# Side-chain changes in a minibinder against a Myceligenerans (2Fe-2S)-binding protein

The target was a (2Fe-2S)-binding protein from Myceligenerans.

Target sequence: MSTDTTGTHSPAPAPPRPASDGTGPATVAYAPTVNGVGRPLRREPRRLLVDVLRDDFDVTTAATSCSDGVCGTCTVLLDDKPVRACLTLGHEADGRTVRTAESILAGPLGTGLSEAFSRHHAIQCGFCTPGFMVLAAEMIESGRSVSDDDLLDIVSDNLCRCTGYGQIIAAFRDIARGHGLWRNEGGTA

Starting binder sequence: QFDVDAFHKDAMETYNYLAELVRKNVKSKFLDKRIILKIRRHMTKLMQKVLDKADEIERLKKKLQ

Predicted complex (target, then binder):
């Protein structure tokens, strides 16, 4: 006869997550579609969209370097509108579509955006670049004419510590011209 | 009896109402993007604190049993 102490089955599973029936932190269900991938989630209501993107969708371009929404590196499109993912709760994306710089750069606008930023030396350390790429894509997709004042408004949403705003504005202007959106100041009656 | 799920639902509905009020005022010439971003930051932080307190109250109720 022998006792077999090898080949034991896995230990008891971790305790179950608290349920929403009042036995611990509540959860909410929501189903964002991120860069074309839909995923039903049940998470704490406090989770920020930026954390959902990183942890549940493996998106790394929406960074969390600031925790107060100032820098704009977490900028994504939520239903085609720019939002700060670090200022957005995950459940706000329920049934909605999120696009990040990864998807935009892989899509039809990506080459033109990258070339314009490179041509105008608007990429130094690259840390702020994904946020600006998202803003540039929204500018193009909106189809609205933009003046130099409008470009300043768009660009001033985000901080860049290593790249001059003049270079970034020049890249945005070049992009707007290339898409027929740039409007000369004072071009009205 | 405190119902944490009902409270969270109410809090999220209140949050969405306030966010809509901010959105309706985006065309005001007295509001700019920096003010809107500050309001969003404050709302997000307040919502997180409110939900933290609801969970703390639930834990305290269980300890008093």
């Amino acid at each position: 006869m022998s006792t077999d102490t090898t080949g034991t089955h896995s230990p008891a599973p971790a305790p179950p997550r608290p349920a929403s029936d009042g036995t611990g932190p509540a959860t909410v269900a929501y189903a964002p579609t991120v860069n074309g991938v839909g995923r039903p989630l049940r998470r704490e209501p406090r989770r920020l969209l930026v954390d959902v993107l990183r942890d549940d969708f493996d998106v790394t371009t929406a960074a969390t370097s600031c925790s107060d929404g100032v820098c704009g590196t977490c900028t994504v499109l939520l239903d085609d509108k720019p939002v700060r993912a670090c200022l957005t709760l995950g459940h706000e994306a329920d049934g909605r579509t999120v696009r990040t710089a990864e998807s935009i750069l892989a899509g039809p606008l990506g080459t033109g955006l990258s070339e314009a930023f490179s041509r105008h030396h608007a990429i130094q350390c690259g840390f702020c670049t994904p946020g600006f790429m998202v803003l540039a894509a929204e500018m193009i997709e909106s189809g609205r004419s933009v003046s130099d004042d409008d470009l300043l408004d768009i660009v001033s949403d985000n901080l860049c510590r290593c790249t001059g705003y003049g270079q970034i504005i020049a890249a945005f202007r070049d992009i707007a011209r290339g898409h027929g959106l740039w409007r000369n100041e004072g071009g009205t009656a | 009896q405190f119902d944490v799920d009902a409270f969270h639902k109410d809090a999220m509905e209140t949050y969405n109402y306030l966010a809509e009020l901010v959105r309706k005022n985006v065309k005001s010439k007295f509001l700019d993007k920096r003010i809107i971003l500050k309001i969003r930051r404050h709302m997000t932080k307040l919502m997180q604190k409110v939900l933290d307190k609801a969970d703390e109250i639930e834990r305290l109720k269980k300890k008093l049993q």

All structures and outcomes here were computed, with each verdict resting on the score of a predicted interface and none on an experiment.

## The second helix near target Arg46

Trial 1 made the mutation Asp55→Asn in the second helix of the starting binder, which served as the first reference. Predicted affinity was lower. Asp55 had rested against target Pro25 and formed a salt bridge with target Arg46, whereas the variant could not be placed reliably on the target. Asparagine has nearly the shape of aspartate but no charge, so the lost attraction to the arginine was the likely cause.

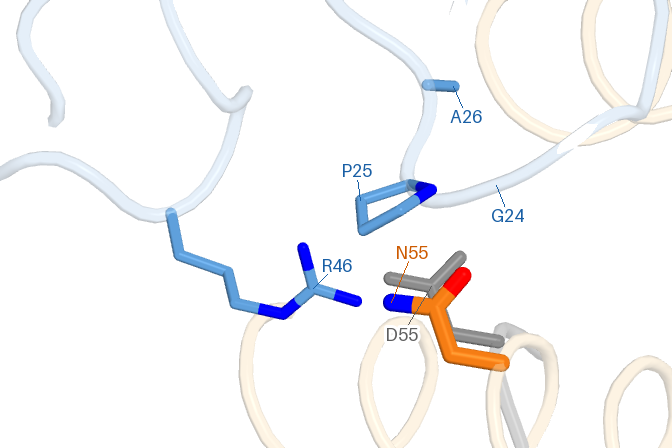
Asp55→Asn overlaid on the earlier pose, with the old side chain in gray, the new one in orange, and target Gly24, Pro25, Ala26 and Arg46 in blue. Each close-up shows one of several predicted models, with close polar atoms joined by dashes; only those that persist from model to model count as bonds in the text.

Trial 2 combined Gln48→Lys and Asp52→Ala, and predicted binding was reduced. Both binder residues had engaged target Arg46, Gln48 by touching it and hydrogen bonding to its backbone, and Asp52 through a salt bridge. No dependable pose emerged. Adding a positive charge beside an arginine and removing a negative one could each have hurt.

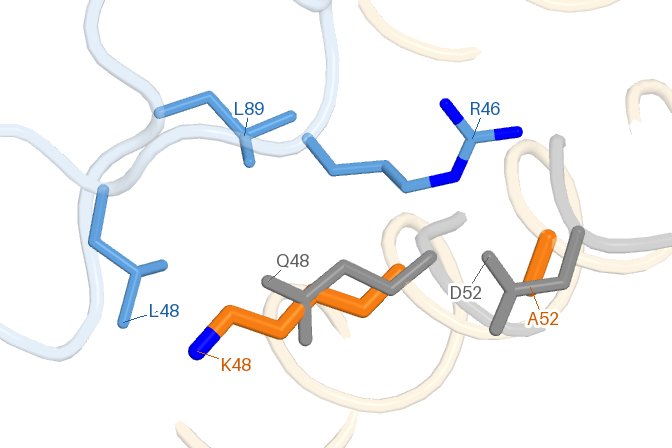
Gln48→Lys and Asp52→Ala overlaid on the earlier pose, beside target Arg46, Leu48 and Leu89.

In trial 3, Ala54→Gly was predicted to be helpful, and the variant became the reference. Neither residue at this second-helix position made a lasting contact with the target, and elsewhere binder His8 lost its contact with target Ala26. The contacts did not explain the gain.

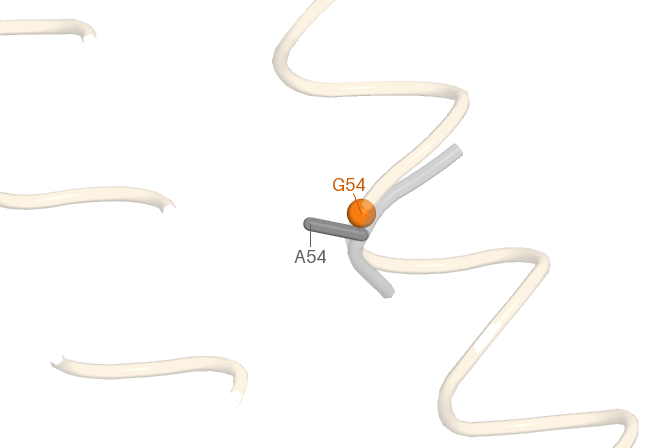
Ala54→Gly, with no target residue near enough to be drawn.

## Both helices, from target Arg46 to Leu87 and Glu92

Trial 4 introduced Arg40→Leu in the second helix, and the predicted effect was negative. The arginine had lain against target Leu87 and formed a salt bridge with target Glu92, while the shorter, uncharged leucine only grazed Leu87. The binder also shifted. Its Tyr15 lost contact with target His91, along with hydrogen bonds to target Glu92 and the Leu89 backbone. A new hydrogen bond from binder Asp55 to the backbone of target Ala26 apparently did not compensate.

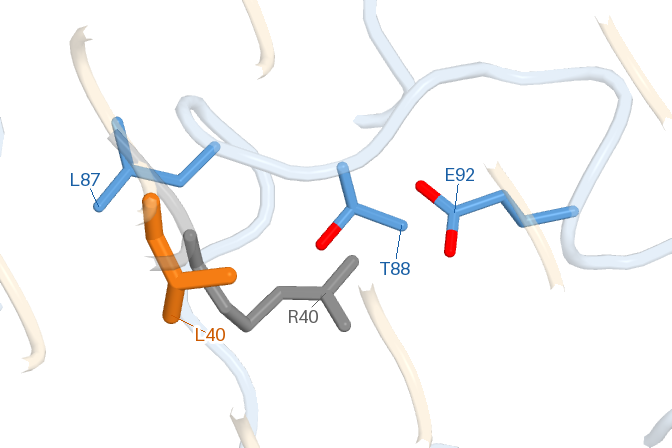
Arg40→Leu beside target Leu87, Thr88 and Glu92.

Trial 5 repeated Asp55→Asn, now with Gly54 in the binder, and predicted affinity was much lower. In this reference, Asp55 paired with target Arg46 but also sat near the negative charge of target Glu44. The neutral variant had no trustworthy pose, suggesting that the salt bridge was worth more than any relief from repulsion.

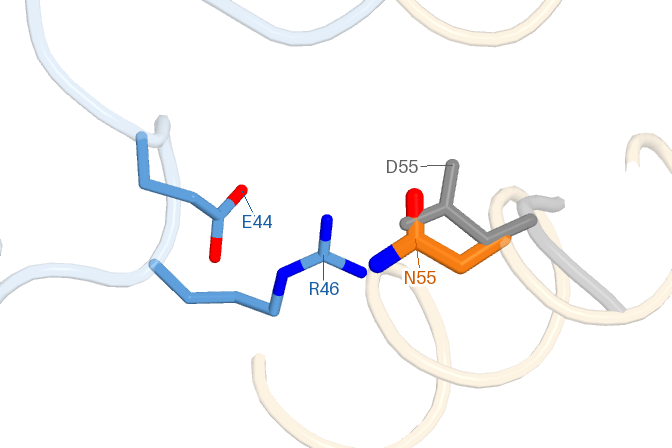
Asp55→Asn superimposed on the earlier pose, near target Glu44 and Arg46.

Trial 6 paired Met12→Ile in the first helix with Asp55→Asn, and the result was inferior by the score. Met12 had nestled against target Val28 and His91, and Asp55 had paired with target Arg46, but the new contacts were too uncertain to read. The asparagine had already been unfavorable alone, so the decline was no evidence against isoleucine.

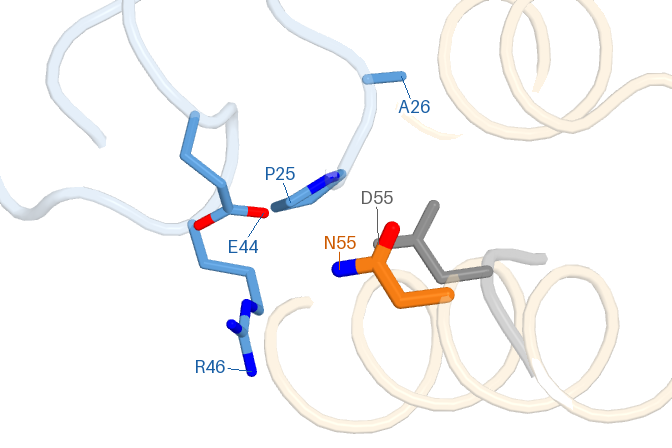
Asp55→Asn with target Pro25, Ala26, Glu44 and Arg46.

Trial 7 combined Met12→Ile with Thr44→Val. Predicted binding was improved, and both mutations were carried forward. Ile12 kept the methionine's contacts with target Val28 and His91. In the second helix, Thr44 had touched target Leu87 and Leu89 and hydrogen bonded to the Leu87 backbone, whereas Val44 simply leaned on Leu87. Binder Tyr15 also lost its hydrogen bond to the target Leu89 backbone, and binder Ala19 its contact with target Glu92. Valine replaces threonine's hydroxyl with a methyl group, which may have suited the nearby leucines, and isoleucine is less flexible than methionine. Neither mutation was tested alone, however.

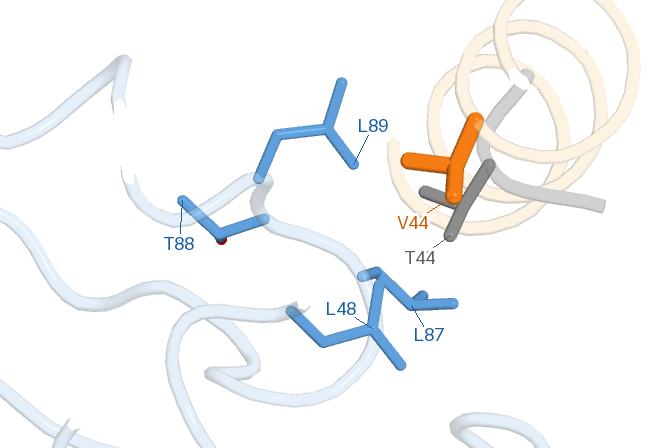
Thr44→Val among target Leu48, Leu87, Thr88 and Leu89.

## Around target Pro45, Leu89 and His91

Trial 8 made Glu20→Phe in the first helix and Leu51→Asn in the second, and the predicted effect was strongly negative. Glu20 had formed a salt bridge with target Arg96, and Leu51 had covered target Pro45 and Arg46. The variant found no convincing placement. Losing the charge pair, putting a polar amide against the proline ring, or both could have been responsible.

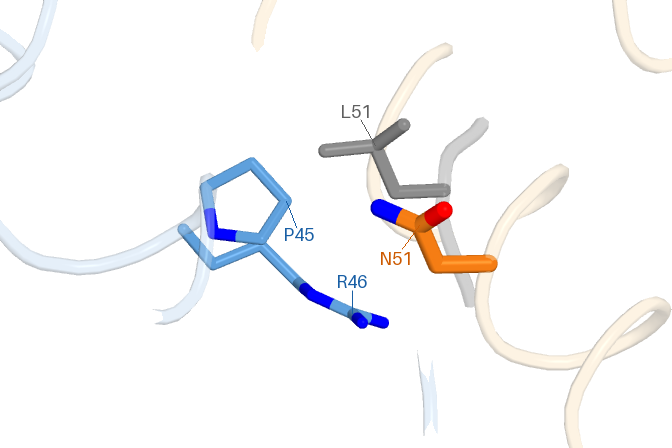
Leu51→Asn overlaid on the earlier pose, next to target Pro45 and Arg46.

In trial 9, Ile12→Phe with Met47→Asp was predicted to be very harmful. Ile12 had fitted against target Val28 and His91, and Met47, in the second helix, against target Leu89. No reliable complex was obtained. The phenyl ring may have been too bulky for its site, and a carboxylate beside a leucine would probably have shed water without gaining a polar partner.

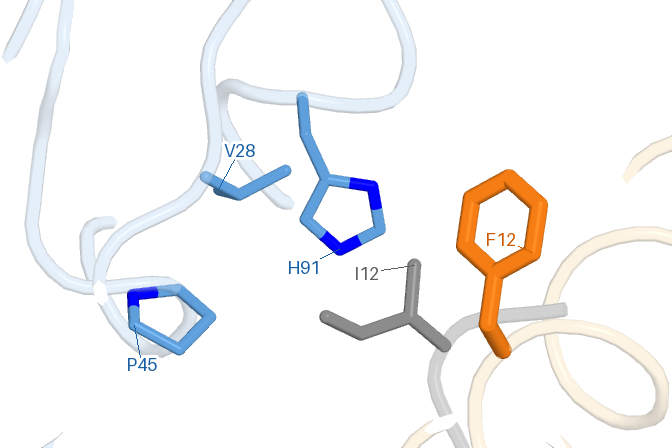
Ile12→Phe superimposed on the earlier pose, with target Val28, Pro45 and His91.

Trial 10 combined Arg40→Leu with Leu51→Tyr. Predicted affinity was higher, and this double mutant became the reference. Tyr51 preserved the leucine's contacts with target Pro45 and Arg46 and also reached target His91, forming a hydrogen bond to it. Leu40 again only brushed target Leu87, giving up the arginine's hydrogen bond to that residue's backbone and its salt bridge with target Glu92.

Along the binder's first helix, Val4, His8 and Asn16 gained contacts with target Ala26, Pro45 and Glu92, respectively, and binder Arg23 was no longer close to the positive charge of target Arg96. Because Arg40→Leu alone had been unfavorable in an earlier reference, the tyrosine's longer reach and hydroxyl offered a plausible explanation, although no variant isolated it.

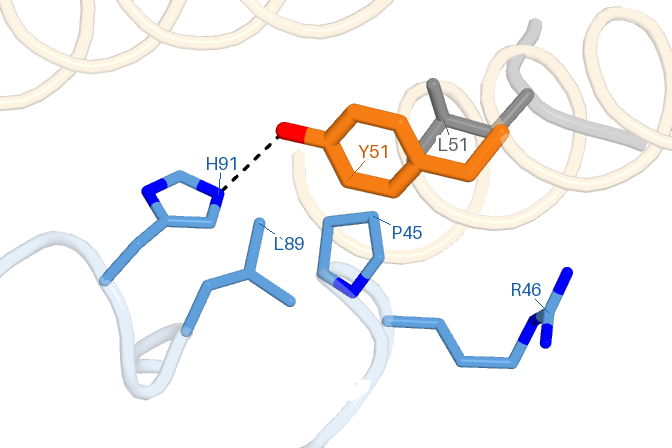
Leu51→Tyr with target Pro45, Arg46, Leu89 and His91.

## Along the second helix, from target Asp157 to His91

Trial 11 made Leu37→Met and Arg41→Asn. Predicted binding was essentially unchanged, and the reference was retained. Met37 touched target Arg84 and Leu87, as the leucine had. Asn41 stayed against target Leu87 but lost the arginine's contact with target Asp68 and the hydrogen bond to its backbone. Either those interactions contributed little or the methionine offset their loss.

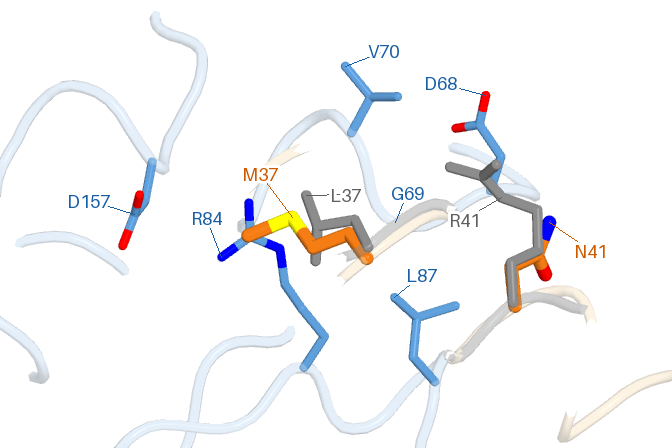
Leu37→Met and Arg41→Asn near target Asp68, Arg84, Leu87 and Asp157.

Trial 12, with Lys33→Tyr and Tyr51→Leu, was far inferior by the score. Lys33 had formed a salt bridge with target Asp157, while Tyr51 had spanned target Pro45, Arg46 and His91. The variant's position on the target was unresolved. Tyrosine could not supply the lysine's charge, nor leucine the hydrogen bond to His91. Leu51 had served in earlier references, but those still had both Lys33 and Arg40, so the drop may have reflected accumulated losses of polar contacts.

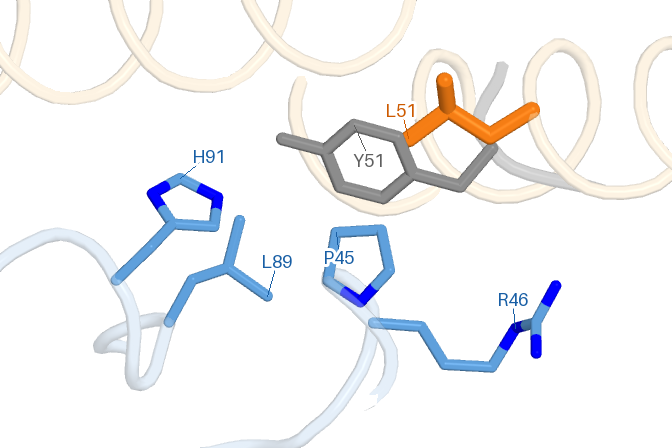
Tyr51→Leu overlaid on the earlier pose, among target Pro45, Arg46, Leu89 and His91.

## The two ends of the first helix

With His8→Asp in trial 13, predicted binding was reduced. The histidine had lain against target Pro45, whereas the aspartate made only glancing contact with target Ala26. Binder Val4 lost its own contact with Ala26, although binder Asn16 gained a hydrogen bond to the backbone of target His91. A short, charged side chain was probably a poor substitute for a ring beside the proline.

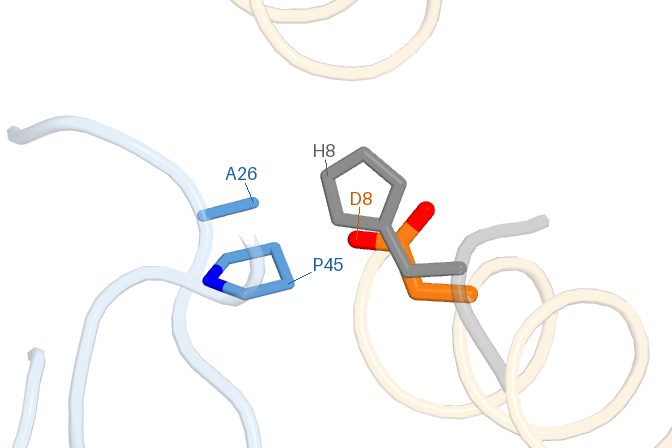
His8→Asp beside target Ala26 and Pro45.

Trial 14 introduced Arg23→Leu, and predicted affinity was much lower. On the target, this arginine had touched Val83, hydrogen bonded to Thr88 and the Leu87 backbone, and formed a salt bridge with Glu92. The leucine variant could not be positioned with any certainty. Arginine's charged tip can donate hydrogen bonds in several directions, so it likely served as an anchor that a nonpolar side chain could not replace.

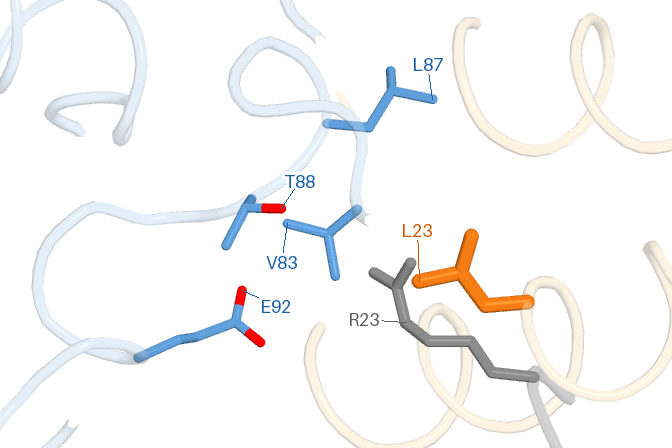
Arg23→Leu with target Val83, Leu87, Thr88 and Glu92.

## The second helix near target Arg84

In trial 15, Lys38→Ile was predicted to be harmless, but it brought no clear gain and was not kept. Neither side chain had a persistent partner on the target, consistent with the indifference to losing this charge.

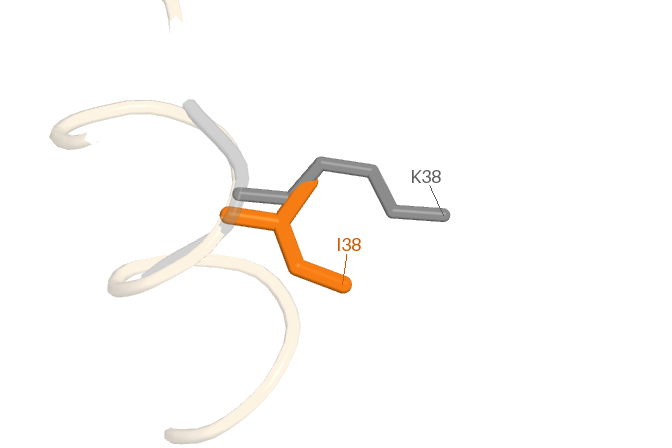
Lys38→Ile, with no target residue within drawing distance.

Trial 16 made Leu37→Ile, and the predicted effect was neutral, leaving the reference in place. The isoleucine kept the contact with target Arg84 but lost that with target Leu87, and binder Lys27 came near the like charge of target Arg144. Together with trial 11, this suggested that position 37 accepted nonpolar side chains of several shapes.

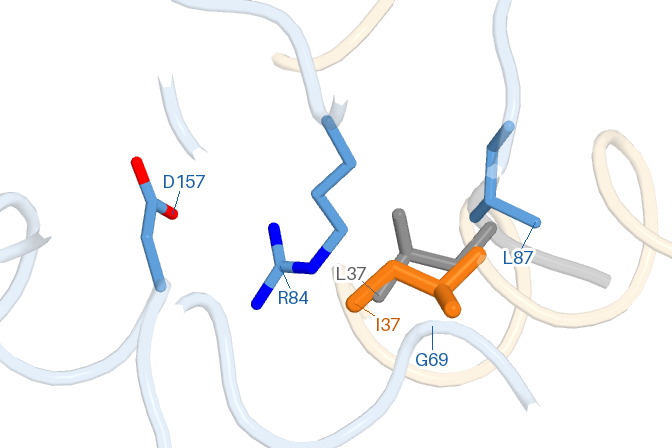
Leu37→Ile near target Gly69, Arg84, Leu87 and Asp157.

## The first helix opposite target His91 and Glu92

Trial 17 introduced Tyr15→His, which was superior by the score and was kept. Like the tyrosine, the histidine sat against target Leu89, His91 and Glu92 and hydrogen bonded to Glu92. The smaller ring may have fitted more comfortably, but the unchanged contacts left the gain unexplained.

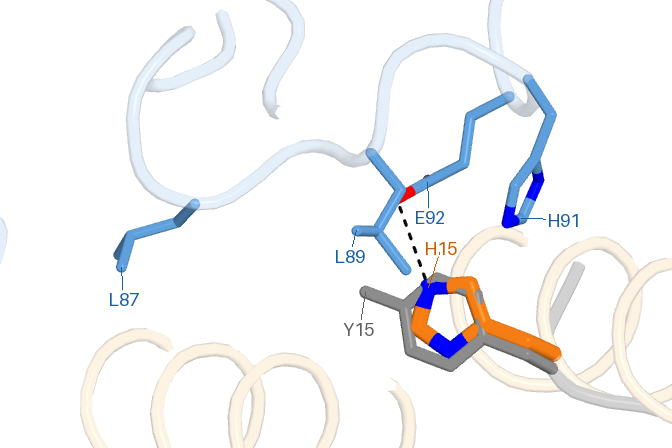
Tyr15→His among target Leu87, Leu89, His91 and Glu92.

## The whole interface

The design from trial 17 was the best overall, with much higher predicted affinity than the start and a confidently modelled interface. It carried Met12→Ile, Tyr15→His, Arg40→Leu, Thr44→Val, Leu51→Tyr and Ala54→Gly.

Final binder sequence: QFDVDAFHKDAIETHNYLAELVRKNVKSKFLDKRIILKILRHMVKLMQKVYDKGDEIERLKKKLQ

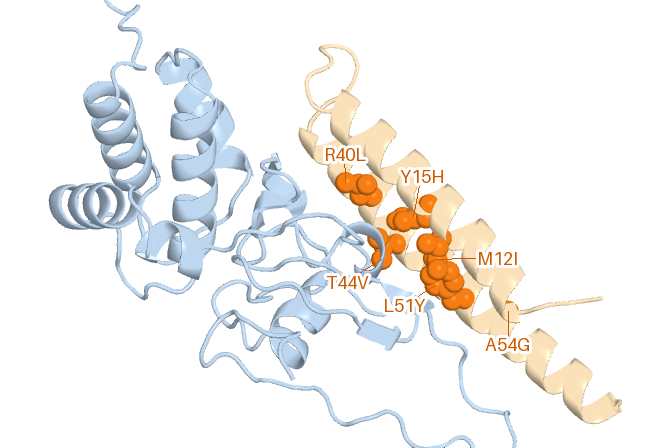
The final complex, with the target in pale blue, the binder in pale orange and the side chains that differ from the start as orange spheres.

The predictions favored nonpolar side chains and rings over the target's Val28, Pro45, Leu87, Leu89 and His91. Binder Ile12, Val44 and Met47 supplied hydrophobic surface, His8 set a ring against the proline, and His15 and Tyr51 combined rings with hydrogen bonds to target Glu92 and His91, respectively.

Around that patch, they favored complementary charges. Single mutations gave the clearest support to binder Arg23, facing target Glu92, and binder Asp55, near target Arg46, although in the final model Asp55 instead contacted target Pro25 and the Ala26 backbone. Paired mutations gave less direct support to binder Gln48 and Asp52 at target Arg46, binder Glu20 at target Arg96, and binder Lys33 at target Asp157. Binder positions 37, 38 and 41 tolerated the changes tried.

The predictions argued against neutralizing binder Asp55, replacing Arg23 with a nonpolar residue, or placing aspartate at position 8. Phenylalanine at 12, aspartate at 47 and asparagine at 51 were also suspect, though each was seen only in a pair, and leucine at 40 was favored only when it arrived with Tyr51.